# Fitting a nanobody to zebrafish WDR83

The surface this nanobody covers on zebrafish WD repeat domain-containing protein 83 (WDR83) is made mostly of loops, with a few strand residues among them. It mixes acidic and basic side chains with exposed hydrophobic ones.

Target sequence: MAFPQPRPQAPQLPQHLWRTVDCQQGAVRAVRFNADGNYLLTCGSDKSLKLWSVSRGTLLKTYSGHGYEVLDADGSYDNSQLCSCSSDKTVILWDVASGQVTRKLRGHAGKVNCVQFNEEATVMLSGSIDGTVRCWDTRSRRMEPIQILDESQDGISSLKVSEHELLTGSVDGRVRRYDLRMGQLQVDYIGSPITCVCFSRDGQCTLSSSLDSTVRLLDKSTGEMLGEYSGHVNKGYKLDCCLTDKDTHVLSCSEDGHVYYWDLVEGSLTLKLPVGKAVVQSLSFHPTEPRLLTSMEGRVQVWGAEPEDAAENES

Starting nanobody: QVQLVETGGGLVQPGGSLRLSCTASGFTFSTYAMNWVRQAPGKGLEWLSGISSGGSYTSYADSVKGRFTISRDNAKNTLYLQMNSLQPDDTAVYFCARGDTEWLPYDSGMDVWGQGTQVTVSS

In silico complex, binder last:
């Protein structure tokens, strides 16, 4: 007769600590992989942005120029440029190699919570507590935004760009998806302040985290809720969520010092990763490998799916 | 100079209602979260309610949920607290407070405070 067989090995999940980086930047408000996943960015409450090698865990460069905390950052696809945003109400475009400010863009009326390049790095998009998203031309000497999106009734907490689409999350409890070529807007009402948004890797779903301690997966085309993930704590912080490199699991930061993993399809909790005893404020998942960055206070950690050998774990 | 000024306090009978106002000046009111906090005689500070910068999200302490309503009018730079079903243990000095650059609705990170307005609930 048929006998039960376990499924083949579960997808590899980053649960083994590879490296701890003491950033010396005060609290690290955001941690981000660059486009190829070989470098990481740390956004410091001490007003600094730092670039690090993921594999060596070594500091490569410090970018100084913001007047207050750095809240988010992104690297261009070709590793030539960085952008960052801050409580000082500005967006900065940096030259990676020289460390010099290429442009310091003003116009937001309040702190700027999120920033990202488009795929070609021809545009930067920024979202602010002032309720606007602003689009800035990276190639122009112009200091004015090329577009202002003011649909939101409250602050913008998160944005992500994929191809021709812009996804935004707002404190007004709505996730908005703009088709930037066709000029169309889709609105999904969540009902609680949004803290983070992202696309699924296959581009068919959107993921949002909100202050009701719930992460939600929606069908992009219909707005139908496909999954709901809870058990973590998200009540007062702008916490990150994401999907794994192969869209098998949903992750969320938590105020209880863990990163939570849920099976995307079944919605069951797969792993409760202990990061520490403070708020895990930010995470970033590697673009193509099962590798995770976490930030908790001033400490950034790199997690992998397999234990490293002793030489790599100690470098 | 950044300033918050509360008004609307006074004496009210148990079961009564009162509406507090807080007028803001010296900063861009519409880009800050706002809070109400009270201090009863001989007690510490008690956070009551918070509201997001655009007014779309509100939160309440359990002690006042269902009785108090926070609101704001960004065009008038004014924060409000509607207080219903007042009882003697609601007697306190009521403060408005500006949230910091962090997220609502937390009891930490309030950086600017008004002078307060006295509310007394007694027959």

All structures and binding outcomes here are computer predictions, not measurements. Residues are numbered sequentially along each chain, not by an antibody scheme.

At the start, the binder's CDR1 rests T31 against target A109, G110 and D130. CDR2 surrounds target D154 with hydrogen bonds, while CDR3 sets W103 among target S157, V171, L211, Y237 and K238. Each step makes swaps in the best design so far, called the parent sequence.

## Step 1: T101D

Q: What does a negative charge at CDR3 position 101 do?

A: T101D leaves predicted binding about the same. Threonine only grazes target K111, whereas aspartate forms a salt bridge with it. The cost of pulling water off both charges may cancel the gain. The swap is dropped.

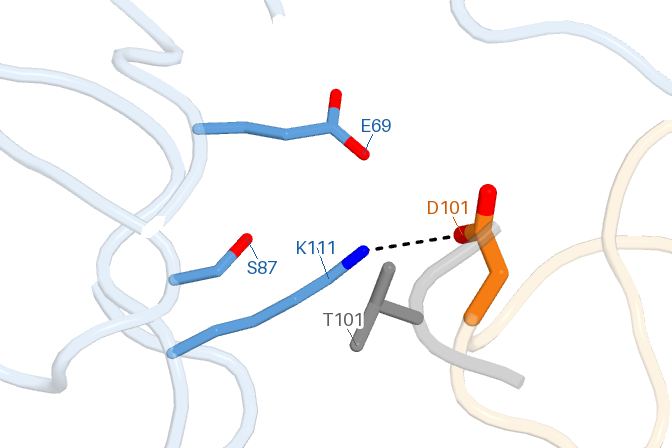
T101D near target E69, S87 and K111, with the old side chain gray, the new one orange and target residues blue. Here and below, any dashes link polar atoms that lie close in one sampled model; the text follows the consensus of the predictions, so the two can differ.

## Step 2: S56T/D100P

Q: How do a branched side chain in CDR2 and a proline in CDR3 fare?

A: S56T/D100P performs like the parent sequence in silico and is set aside. Threonine keeps serine's hydrogen bonds to target D154 and adds contact with Q153, but loses the bond to V171's backbone. Binder position 100, previously without a lasting contact, just brushes target K111.

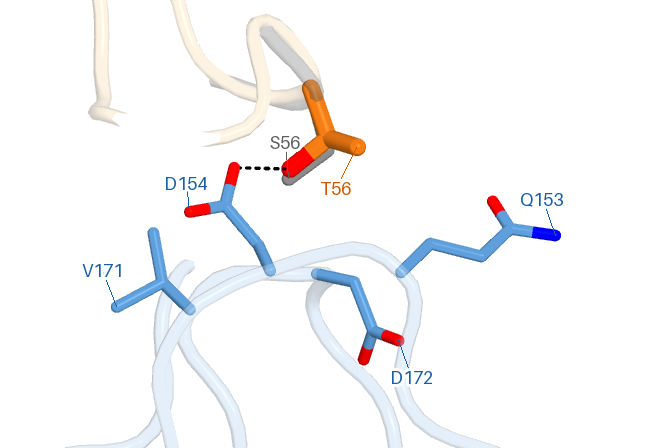
S56T beside target Q153, D154, V171 and D172.

## Step 3: A33W/L104E

Q: What comes of a large ring in CDR1 and an acid in CDR3?

A: A33W/L104E is predicted to improve binding, and both swaps carry forward. Tryptophan reaches target V171, where alanine had no stable partner. Glutamate lies against target Y237, whereas leucine only skimmed G236. Covering more hydrophobic surface plausibly helps, though neither swap can be credited alone.

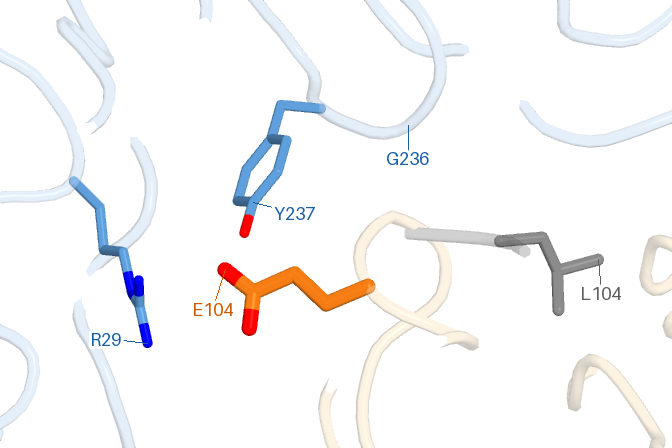
L104E near target R29, G236 and Y237, with the old binder laid onto the new pose.

## Step 4: S30R/D107S

Q: What if the binder gains an arginine and loses an aspartate?

A: S30R/D107S is predicted to be harmless but no help, so the parent sequence stays. Unlike serine, arginine reaches target A109 and D130, though only faintly. Binder position 107 loses its hydrogen bond to target Y237. Binder E102 also sheds contacts, perhaps offset by a new salt bridge from binder D100 to target K111.

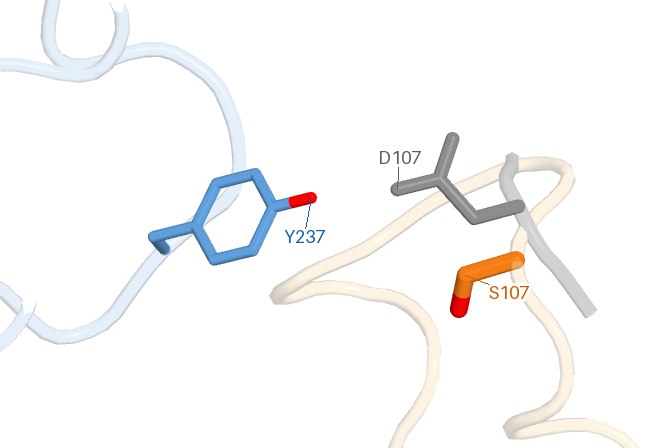
D107S beside target Y237.

## Step 5: D100P/T101D

Q: How do proline and aspartate behave side by side?

A: D100P/T101D makes little difference to predicted binding and is not kept. Proline, like the aspartate it replaces, finds no steady partner. Binder D101 again turns a glancing contact with target K111 into a salt bridge, suggesting that this pairing alone is not enough.

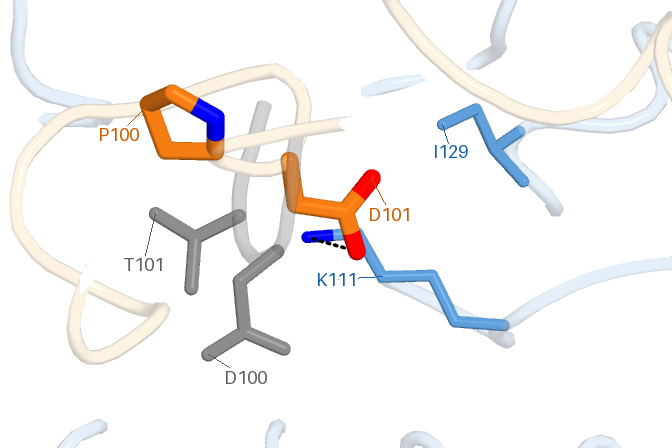
T101D and D100P with target K111 and I129.

## Step 6: G99L/T101D/G109S

Q: What happens when that aspartate arrives with two glycine replacements?

A: G99L/T101D/G109S outperforms the parent sequence in silico and takes its place. Binder position 101 trades its light touch on target K111 for a salt bridge with R29, despite the like charge of target E69 nearby.

Binder positions 99 and 109 hold no lasting target contact before or after. Replacing flexible glycines may restrain CDR3 and redirect the aspartate, but the gain belongs to the trio.

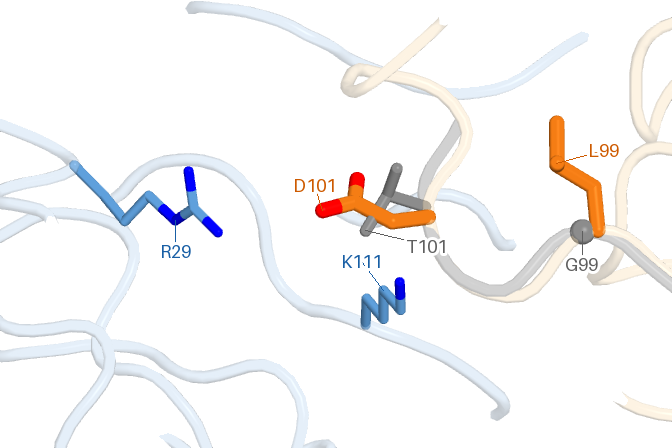
T101D and G99L with target R29 and K111.

## Step 7: S30R/S108G

Q: Does it matter if two serines become arginine and glycine?

A: S30R/S108G is expected to bind about as well as the parent sequence, which stands. Arginine again skims target A109 and D130, and binder position 108 stays off the target. Binder E104 gains a hydrogen bond to target Y237, while binder S56 loses one to target V171.

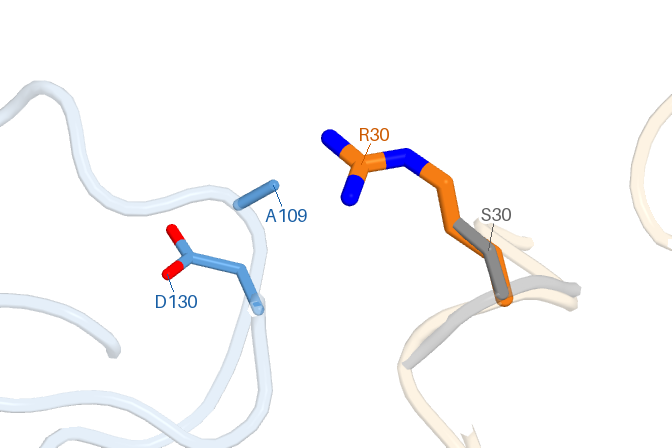
S30R near target A109 and D130.

## Step 8: P105M/S108G

Q: What does a potentially looser CDR3 do?

A: P105M/S108G is neutral in silico and is left behind. Proline sits against target G236 and Y237, and methionine retains only G236. New contacts elsewhere, including binder E104 against target Y237, may compensate.

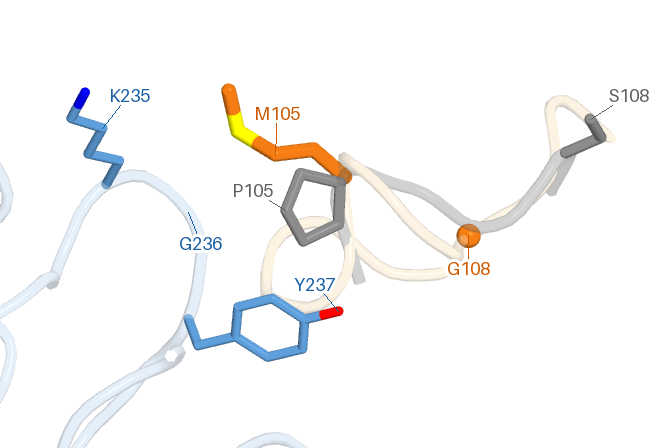
P105M and S108G with target K235, G236 and Y237.

## Step 9: P105M

Q: And the methionine by itself?

A: P105M leaves predicted binding essentially unchanged, so it is not adopted. It again gives up target Y237 and keeps G236, this time adding a backbone hydrogen bond there. Methionine has the amide hydrogen that proline lacks, but the extra bond brings no evident advantage.

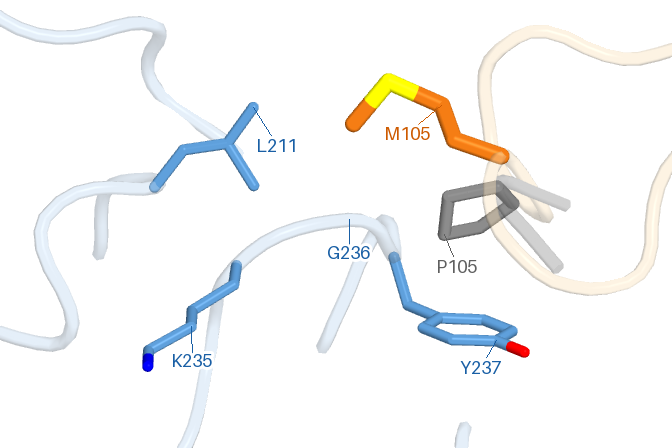
P105M among target L211, K235, G236 and Y237.

## Step 10: S56T/D107Y

Q: How does threonine in CDR2 pair with tyrosine in CDR3?

A: S56T/D107Y is expected to be a slightly stronger binder and becomes the parent sequence. As in step 2, threonine keeps hold of target D154 and exchanges the V171 backbone bond for contact with Q153. Neither residue at binder position 107 steadily touches the target here. The contacts do not reveal which swap supplies the small gain.

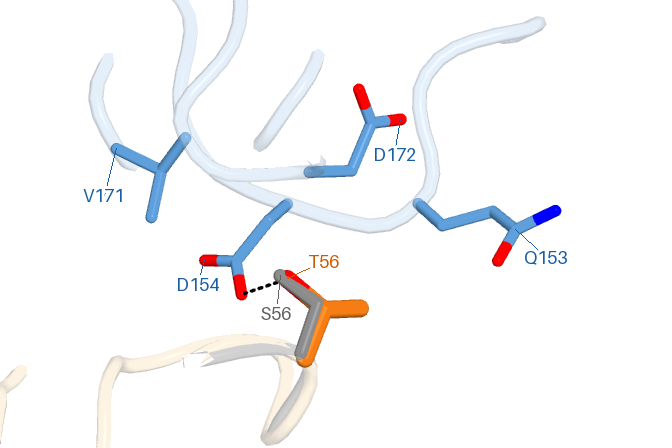
S56T with target Q153, D154, V171 and D172.

## Step 11: P105M/M110F

Q: What if the methionine swap comes with a phenylalanine further along CDR3?

A: P105M/M110F is predicted to impair binding and is discarded. Binder position 105 loses its faint contact with target G236, and binder W103 loses contact with target S157. Position 110 stays off the target either way. Since P105M was tolerated earlier, phenylalanine may be disturbing the loop's support, though it is not tested alone.

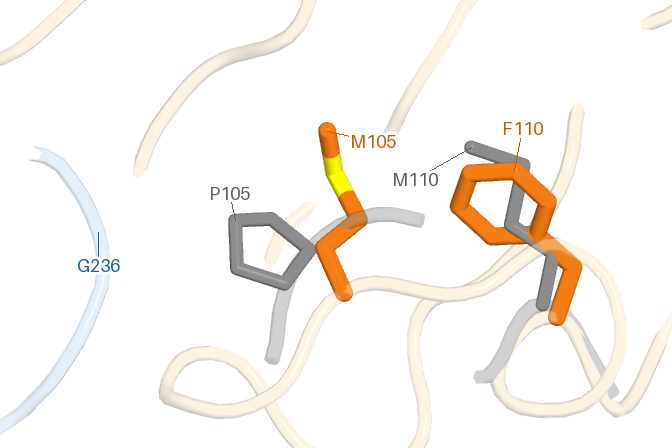
P105M and M110F with target G236.

## Step 12: S59Y

Q: What does another aromatic ring in CDR2 do?

A: S59Y is predicted to be harmless, without earning a place in the parent sequence. Neither serine nor tyrosine engages the target. Binder P105 and Y106 pick up contacts with target Y237, to no apparent benefit.

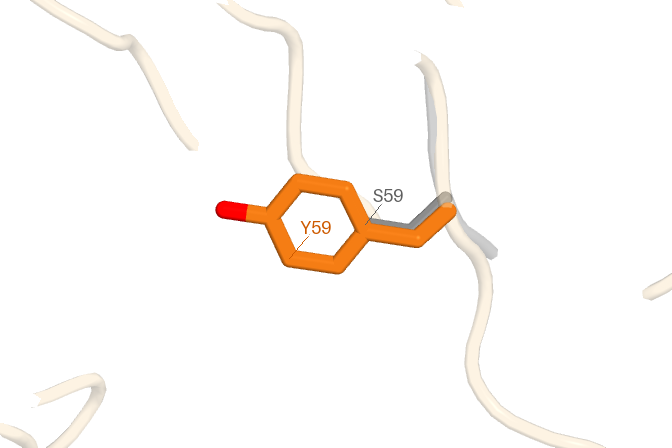
S59Y, with no target residue close enough to draw.

## Step 13: S30R

Q: How does the CDR1 arginine do alone?

A: S30R roughly matches the parent sequence in silico and is passed over. Where serine made no stable contact, arginine merely grazes target A109 and D130, forming no salt bridge with the acid.

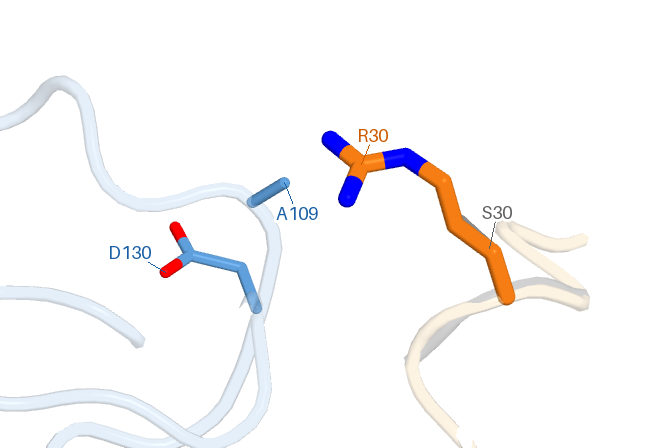
S30R beside target A109 and D130.

## Step 14: S30R/P105M

Q: What do the arginine and methionine do together?

A: With S30R/P105M, predicted binding holds level, and neither swap is kept. Arginine adds the same marginal contacts, while methionine brushes target G236 as proline did. Tolerance of P105M here adds to the suspicion about M110F in step 11.

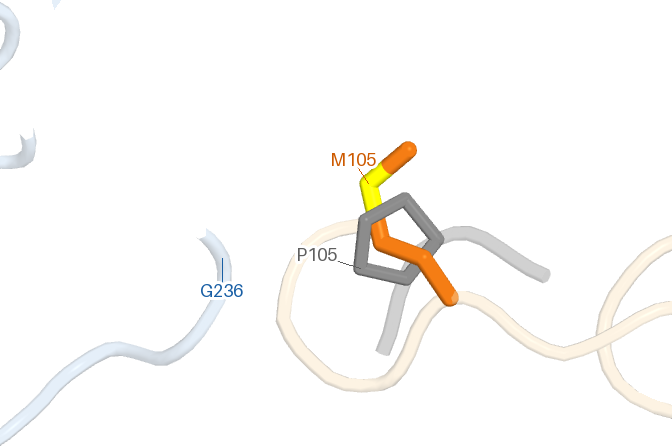
P105M beside target G236.

## Step 15: Y57V

Q: What happens when a CDR2 tyrosine becomes valine?

A: Y57V underperforms in silico, so tyrosine stays. Its ring lies against target P193 and L211, whereas valine only skims D154, V171 and P193. Binder G55 also loses its backbone hydrogen bond to target D154. The ring probably both covers hydrophobic surface and steadies the neighbouring turn.

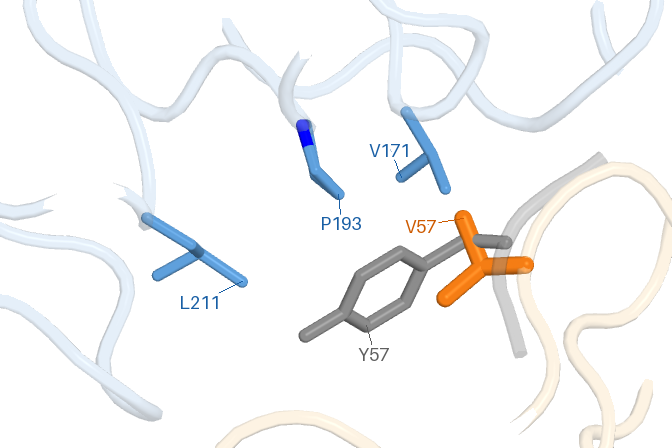
Y57V with target V171, P193 and L211.

## The resulting design: A33W/S56T/G99L/T101D/L104E/D107Y/G109S

The best design comes from step 10 and includes the swaps from steps 3 and 6. It is expected to be a far stronger binder than the start, and its interface is modelled with confidence.

Final sequence: QVQLVETGGGLVQPGGSLRLSCTASGFTFSTYWMNWVRQAPGKGLEWLSGISSGGTYTSYADSVKGRFTISRDNAKNTLYLQMNSLQPDDTAVYFCARLDDEWEPYYSSMDVWGQGTQVTVSS

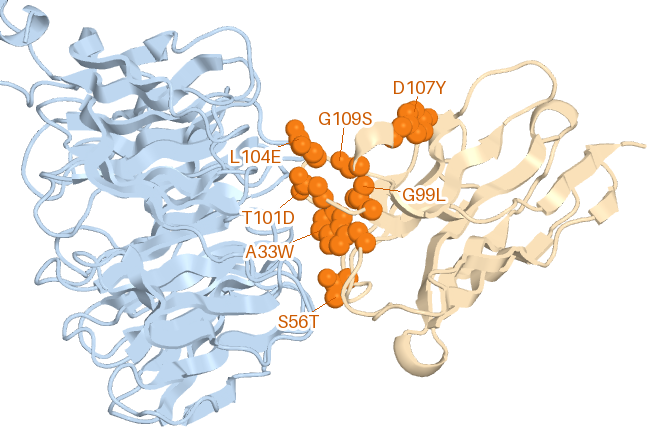
The final complex, with the target pale blue, the binder pale orange and side chains that differ from the start as orange spheres.

## What this target wants

The predictions favor small residues at binder positions 52 to 56, offering hydroxyl and backbone hydrogen bonds to target D154. They also favor large aromatics over the hydrophobic patch: binder W33 on target V171, binder Y57 on target P193 and L211, and binder W103 among target V171, L211 and Y237.

Acids in CDR3 suit the target's basic residues. In the final model, binder D101 pairs with target R29 and K111, while binder E102 joins it at the lysine and E104 at the arginine. The aspartate features in a predicted gain only alongside binder L99 and S109, so loop shape may matter too.

The predictions argue against shrinking binder Y57 to valine or combining P105M with M110F. They give no reward for the larger side chains tried at binder positions 30 and 59, which reach little or none of the target.